# Side-chain substitutions in a nanobody designed against ferrous iron transport protein A

Target, ferrous iron transport protein A: MRRRHRGGRRGHQHGHGKARDLYGACVGKQYTVEEVPATALLSCLGICPKSVVRKKYCYRMGGPVLLQVGSREVAVGKDIASQIIVREV

Starting nanobody, 118 residues: EVQLQESGGGLVQAGGSLRLSCAASGSTSGIYYMGWYRQAPGKQREVVAVIDNGGGTDYVDSVKGRFTISRDNAKNTVYLQMNSLKPEDTAVYYCNVLSYDEVYEAEWGKGTLVTVSS

In silico complex, binder last:
Amino acid sequence: MRRRHRGGRRGHQHGHGKARDLYGACVGKQYTVEEVPATALLSCLGICPKSVVRKKYCYRMGGPVLLQVGSREVAVGKDIASQIIVREV
Amino acid sequence: EVQLQESGGGLVQAGGSLRLSCAASGSTSGIYYMGWYRQAPGKQREVVAVIDNGGGTDYVDSVKGRFTISRDNAKNTVYLQMNSLKPEDTAVYYCNVLSYDEVYEAEWGKGTLVTVSS
């Protein structure tokens, strides 16, 4: 008997999903931030290691991503968003 | 640094129309995207429609064919023509503008309330 089972959500474990860049991450989900580029602006906006963010939207033509960071909504341009490493909550 | 003023909301019967306007003032030289967003009670603010500097548009599926976003770059003003309104469209509507390649906290005004009665 051959069992072939493919879960619909690869890497979907609490705190154990695969790390990836924020720009390429799926819209609509929450992520834990693991790595950020060295810029004080991100930490001032609450985007630092161990922060939880939700990716709300990605603007067309290589534009920014819109994030929910606590009570804040933060726009992050593609270059910076590509340097932020996240893991699905 | 950018001030946004939404207007045009109101009470309308299902099937009716409204036109929203939003003027941006202040540090407007970097604006690339203009958009409309809405927040229903108990929900997060969601994107409704976005228009880029070249006139390209994006809409949430629930409003396609009913809503039209447009902009007047000389006035830094974005519009939302809302036709065939449904009770599900009831929300506070906000505009926002974004640059192409910056990091910043989005700022939101009071918004404009749209109420669609059945």

The site centers on target strands that carry Lys56, Tyr57, Tyr59, Leu66 and the stretch from Arg72 to Val76. It also takes in a loop from Arg60 to Gly62 and the helical residues Leu41, Leu42, Leu45 and Ile80. The nanobody's third complementarity-determining region (CDR3) runs alongside the Arg72 strand, while CDR1, CDR2 and several framework residues meet the region from Lys56 to Pro64.

Residues are numbered sequentially along each chain, not by an antibody scheme. Every structure and effect here is computed, by comparing predicted interfaces, and none is measured. Each variant makes one substitution in the best design so far and is judged against it.

## Aspartate 101 to tyrosine

Asp101, in the binder's CDR3, lies at the edge of the interface and only grazes the target's Gly77, Lys78 and Asp79. Changing it to tyrosine is predicted to weaken binding, and the starting design stays.

Tyr101 brushes only Gly77, and elsewhere the binder's Tyr33 loses its contact with target Arg60. The ring appears to find no surface to cover, while a small polar residue may suit these charged surroundings better.

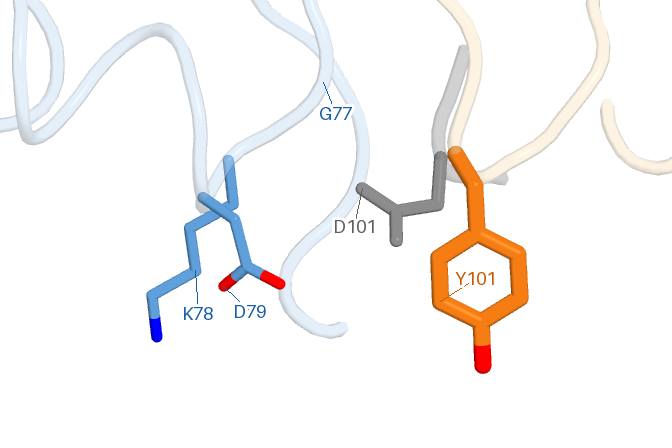
Aspartate 101 to tyrosine near target Gly77, Lys78 and Asp79, with the old side chain gray, the new one orange and the target's residues blue. Dashes in these pictures mark polar contacts in a single prediction; a bond that most other predictions lack is treated as absent in the text.

## Tyrosine 32 to phenylalanine

Tyr32, in CDR1, has no consistent contact with the target. With phenylalanine in its place, the predicted effect is neutral, and the substitution is not kept.

Phe32 does not engage the target either, so the missing hydroxyl probably had no part in the interface.

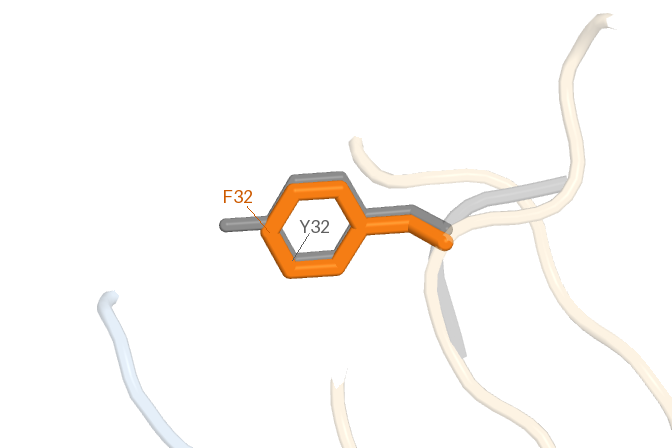
Tyrosine 32 to phenylalanine, with no target residue near enough to be drawn.

## Tyrosine 100 to methionine

In CDR3, Tyr100 rests against the target's Met61, Gly62 and Gly63 and hydrogen bonds to the backbone of Met61 and Gly62. Substituting methionine leaves the modelled interaction about as strong as before, and tyrosine stays.

Met100 makes no such hydrogen bonds and only skims the target from Met61 to Pro64 and at Gly77. Meanwhile the binder's Val103 gains a contact with target Leu42. That gain may offset the loss, or the hydrogen bonds may simply be worth little.

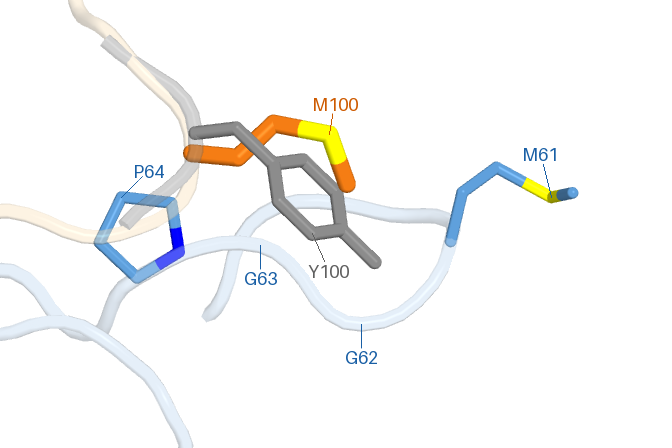
Tyrosine 100 to methionine beside target Met61, Gly62, Gly63 and Pro64.

## Glycine 56 to isoleucine

Gly56, in CDR2, sits just within reach of the target's Arg60. The isoleucine variant is expected to be a weaker binder and is set aside.

Ile56 still makes only glancing contact with Arg60, and that arginine loses both its salt bridge to binder Asp52 and its contact with binder Tyr33. Glycine permits backbone angles that a branched residue resists, so isoleucine may distort the loop that presents Asp52.

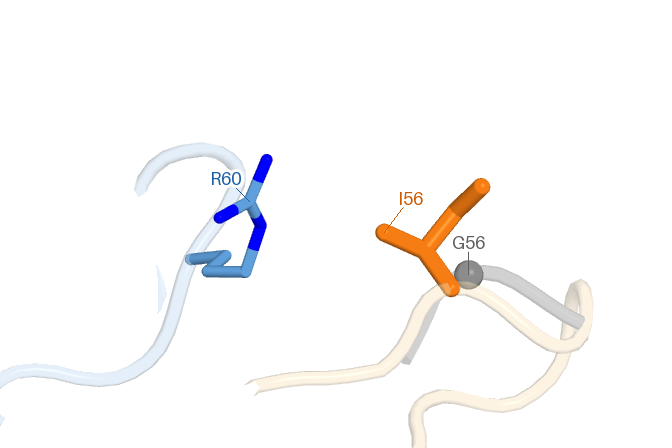
Glycine 56 to isoleucine near target Arg60.

## Glutamate 105 to leucine

Glu105, in CDR3, lies against the target's Arg72 and forms a salt bridge with it. Replacing it with leucine has a large negative predicted effect, so glutamate is retained.

Leu105 still touches Arg72 but cannot pair with its charge, and the binder's Tyr100 loses its hydrogen bond to target Gly62. Nonpolar contact with this arginine seems a poor replacement for an opposite charge.

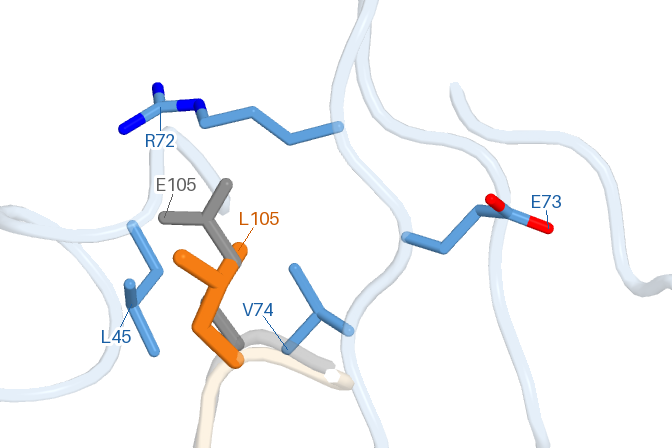
Glutamate 105 to leucine among target Leu45, Arg72, Glu73 and Val74.

## Glycine 56 to phenylalanine

The binder's Gly56, with its marginal contact to target Arg60, now becomes phenylalanine. The modelled interaction gets weaker, and the starting design remains the best so far.

Phe56 finds no stable partner on the target. The salt bridge from binder Asp52 to Arg60 again disappears, and binder Tyr100 loses its hydrogen bond to target Gly62 and its contact with Gly63. Two differently shaped side chains disrupt the same charge pair, which suggests that this loop accommodates bulk poorly.

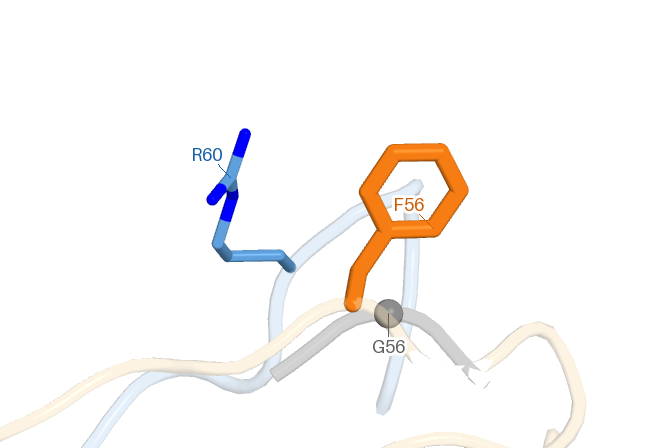
Glycine 56 to phenylalanine near target Arg60.

## Glutamate 102 to alanine

Glu102, in CDR3, holds the target's Gly77 through a hydrogen bond between the two backbones. Trimming it to alanine is predicted to strengthen binding, and this variant becomes the best design so far.

Ala102 keeps the backbone bond and settles against target Pro64 and Ala75. Elsewhere, binder Val103 loses contact with target Val76, and binder Tyr104 no longer lies against Ala75. A methyl group probably suits this nonpolar spot better than a long, charged side chain that had no evident partner.

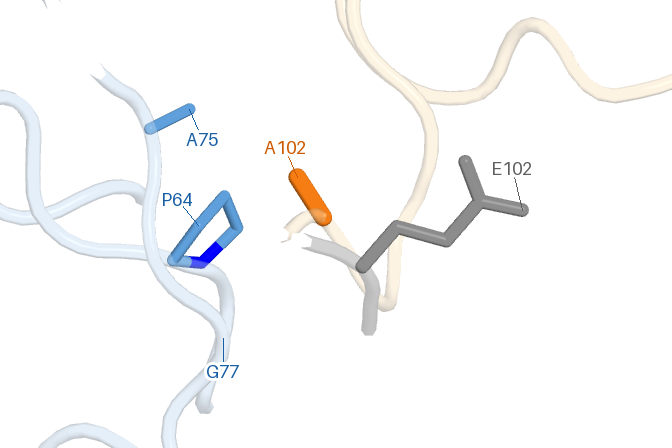
Glutamate 102 to alanine beside target Pro64, Ala75 and Gly77.

## Glutamate 105 to tyrosine

In the design carrying Ala102, the binder's Glu105 still rests on target Arg72, although the model no longer shows a salt bridge. A tyrosine here gives a variant that is far inferior by the score, and it is dropped.

The complex cannot be modelled with confidence, so no new contacts can be described. Leucine and tyrosine both remove a negative charge beside Arg72, which is a plausible shared cause, though their bulk may also matter.

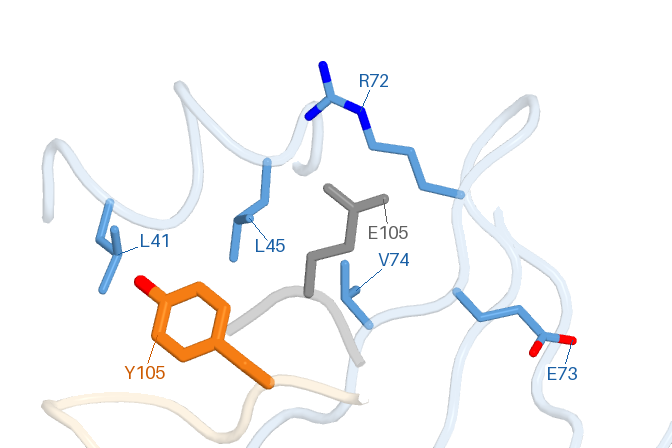
Glutamate 105 to tyrosine, with target Leu41, Leu45, Arg72, Glu73 and Val74.

## Tyrosine 104 to leucine

Tyr104, in CDR3, now engages the target only through a main-chain hydrogen bond with Ala75. With leucine at this position, the predicted effect is positive, and Leu104 is carried forward alongside Ala102.

The hydrogen bond persists and no contact is added. In fact, binder Ala102 loses its contacts with target Pro64 and Ala75, and binder Val103 loses Ile80. The contacts do not explain the gain, though a smaller side chain may let the two backbones pair more comfortably.

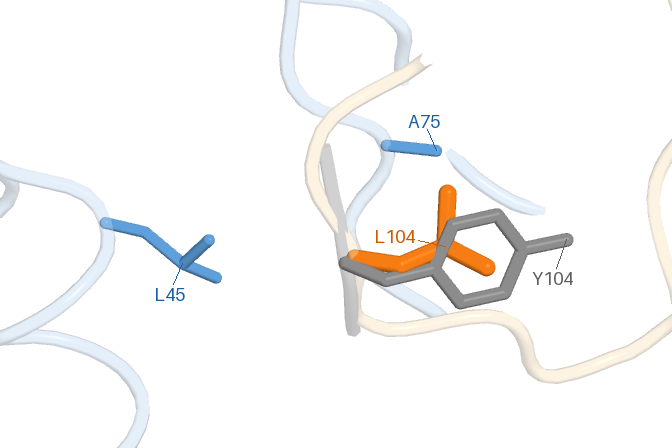
Tyrosine 104 to leucine near target Leu45 and Ala75.

## Tyrosine 100 to methionine, with Ala102 and Leu104

In this background, the binder's Tyr100 lies against target Met61 and Gly62 and hydrogen bonds to the backbone of both. The methionine variant is expected to bind about equally well, and it is not adopted.

Met100 keeps only a contact with Met61. This time nothing is gained elsewhere, which supports the idea that the tyrosine's hydrogen bonds contribute little.

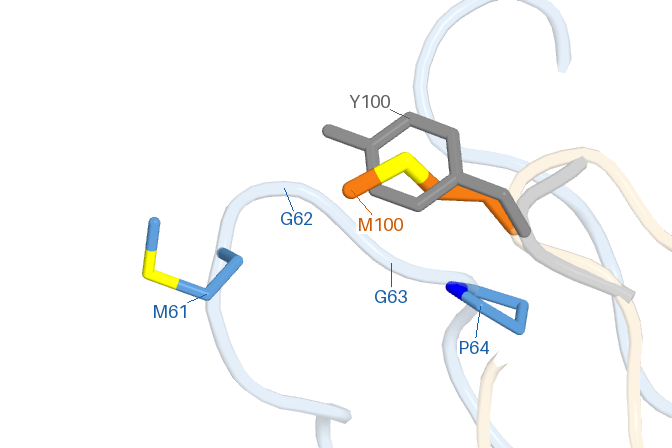
Tyrosine 100 to methionine in the Ala102 and Leu104 background, beside target Met61, Gly62, Gly63 and Pro64.

## Aspartate 101 to phenylalanine

The binder's Asp101 now has only a slight contact with target Gly77. Phenylalanine in its place is predicted to weaken binding, so aspartate stays.

Phe101 has no lasting contact with the target. As with tyrosine, the ring probably remains exposed, giving up a well-solvated charge without burying any surface in return.

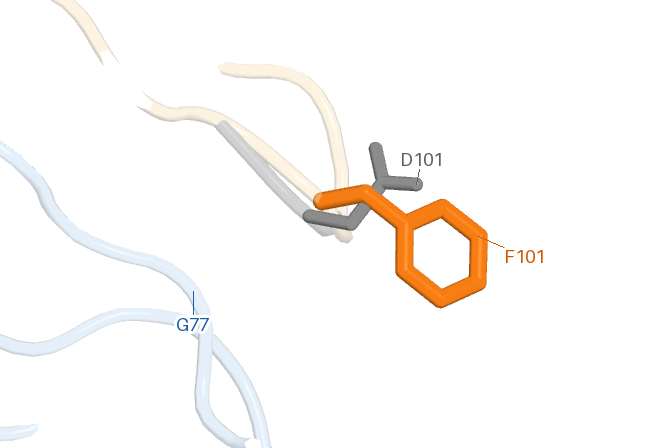
Aspartate 101 to phenylalanine near target Gly77.

## Leucine 104 to alanine

The binder's Leu104 contributes a backbone hydrogen bond to target Ala75. Shortening it to alanine makes no appreciable difference to predicted binding, and leucine remains.

Ala104 forms the same bond. Since alanine does about as well as leucine, the earlier gain probably owes more to removing the tyrosine than to anything leucine adds.

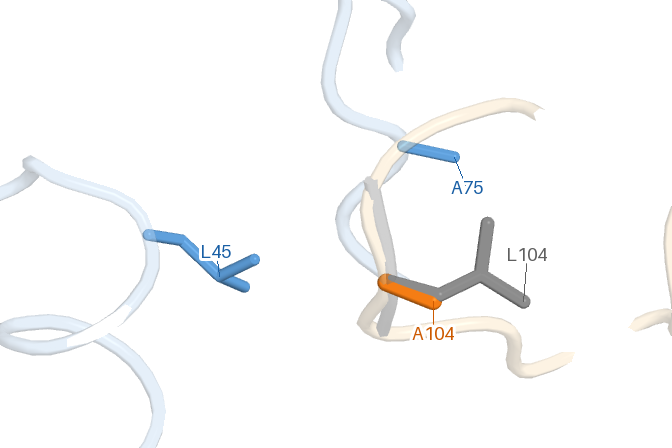
Leucine 104 to alanine near target Leu45 and Ala75.

## Leucine 98 to tyrosine

Leu98, early in CDR3, sits against the target's Tyr59 and Ala75. When it becomes tyrosine, the modelled interaction gets weaker, and the substitution is discarded.

Tyr98 touches the same residues, while binder Tyr100 loses its hydrogen bond to target Gly62. That bond seems dispensable, so its loss may only be a sign that the larger, rigid ring shifts the loop in a space leucine already fills.

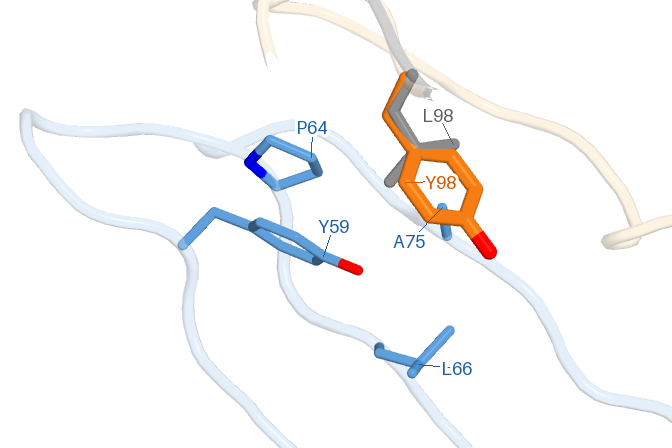
Leucine 98 to tyrosine among target Tyr59, Pro64, Leu66 and Ala75.

## Alanine 106 to leucine

Ala106, late in CDR3, touches the target's Glu73 and shares a backbone hydrogen bond with it. The leucine variant is expected to be a stronger binder. It becomes the best design so far, carrying Ala102, Leu104 and Leu106.

Leu106 preserves the backbone bond, and its side chain now reaches target Leu66, Val74 and Ala75 instead of resting on Glu73. It probably buries a hydrophobic patch that alanine is too short to cover.

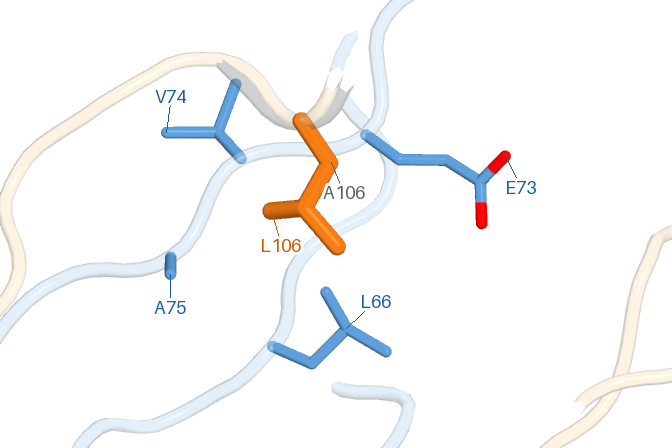
Alanine 106 to leucine among target Leu66, Glu73, Val74 and Ala75.

## Tyrosine 33 to aspartate

Tyr33, in CDR1, nestles against the target's Tyr59, Arg60, Gly63 and Pro64 and hydrogen bonds to the backbone of Arg60 and Gly63. Exchanging it for aspartate is predicted to weaken binding greatly, and tyrosine is kept.

Asp33 has no steady hold on the target, and the changes spread. The binder's Arg45 loses its hydrogen bond to target Lys56, Val50 loses contact with target Tyr57, and Asp52 no longer lies against target Arg60. Binder Leu98 and Tyr100 pick up contacts with target Pro64 and Gly63 respectively, but binder Asp101 comes close to the like charge of target Asp79. The ring seems to anchor the pose in a way that a short carboxylate cannot.

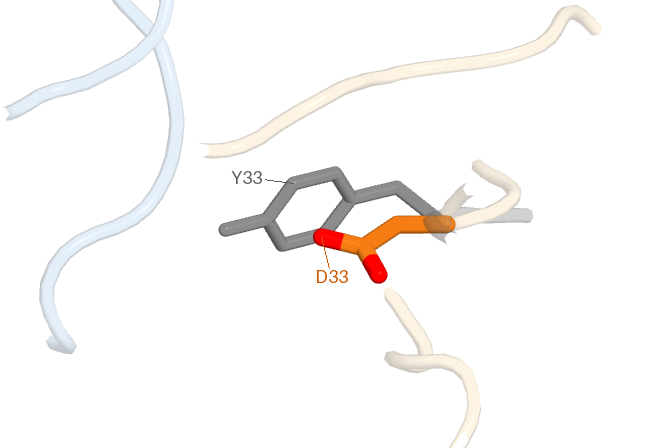
Tyrosine 33 to aspartate, with the old binder superimposed on the new pose and no target residue near enough to be drawn.

## Tyrosine 100 to phenylalanine

The binder's Tyr100 still contacts target Met61 and Gly62 and hydrogen bonds to their backbone. Removing its hydroxyl to give phenylalanine has a neutral predicted effect, and the best design so far is unchanged.

Phe100 lies against Met61, Gly62 and Gly63 without those bonds. Together with the methionine variants, this suggests that neither the hydroxyl nor the ring is essential.

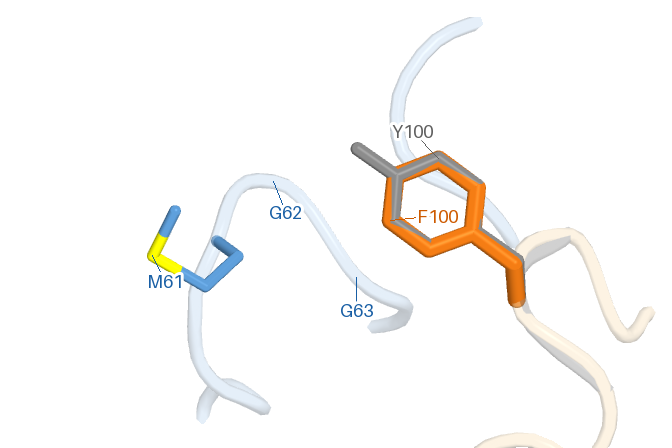
Tyrosine 100 to phenylalanine beside target Met61, Gly62 and Gly63.

## The resulting design

The best design overall combines glutamate 102 to alanine, tyrosine 104 to leucine and alanine 106 to leucine, all in CDR3. Its interface is modelled with confidence, and it is predicted to bind far more strongly than the starting nanobody.

Final sequence: EVQLQESGGGLVQAGGSLRLSCAASGSTSGIYYMGWYRQAPGKQREVVAVIDNGGGTDYVDSVKGRFTISRDNAKNTVYLQMNSLKPEDTAVYYCNVLSYDAVLELEWGKGTLVTVSS

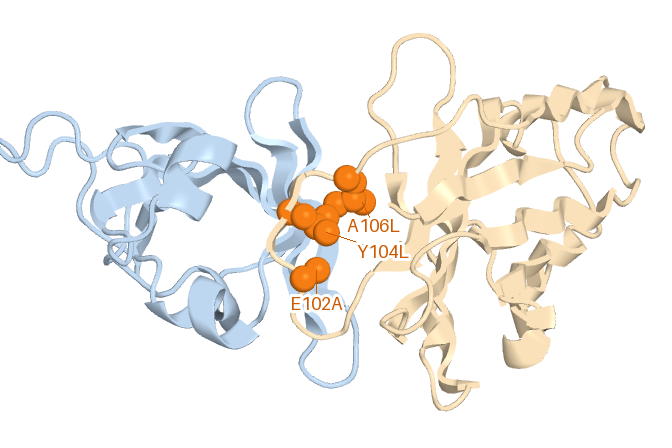
The whole final complex, with the target pale blue, the binder pale orange and the side chains that differ from the start as orange spheres.

## What this target wants from a binder

The predictions favor a CDR3 that pairs with the target like an extra strand, with backbone bonds from binder positions 102, 104 and 106 to target Gly77, Ala75 and Glu73. Along it, they favor a small, uncharged residue at 102, leucine or alanine rather than tyrosine at 104, and leucine at 106 to cover the patch around target Leu66.

Two binder side chains appear especially important: Tyr33, set against the target from Tyr59 to Pro64, and the acidic Glu105 beside target Arg72. Position 98 does better with leucine than tyrosine, whereas 100 tolerates tyrosine, phenylalanine or methionine, and 32 accepts phenylalanine. The binder's Tyr37, Arg45, Val47, Val50, Asp52, Asp58, Val103 and Trp108 also contact the target, but their importance is untested.

The predictions disfavor aspartate at 33, bulky uncharged residues at 105, aromatic rings at the peripheral position 101, and large side chains in place of Gly56. Among these variants, added bulk is favored only where it reaches uncovered nonpolar surface on the target.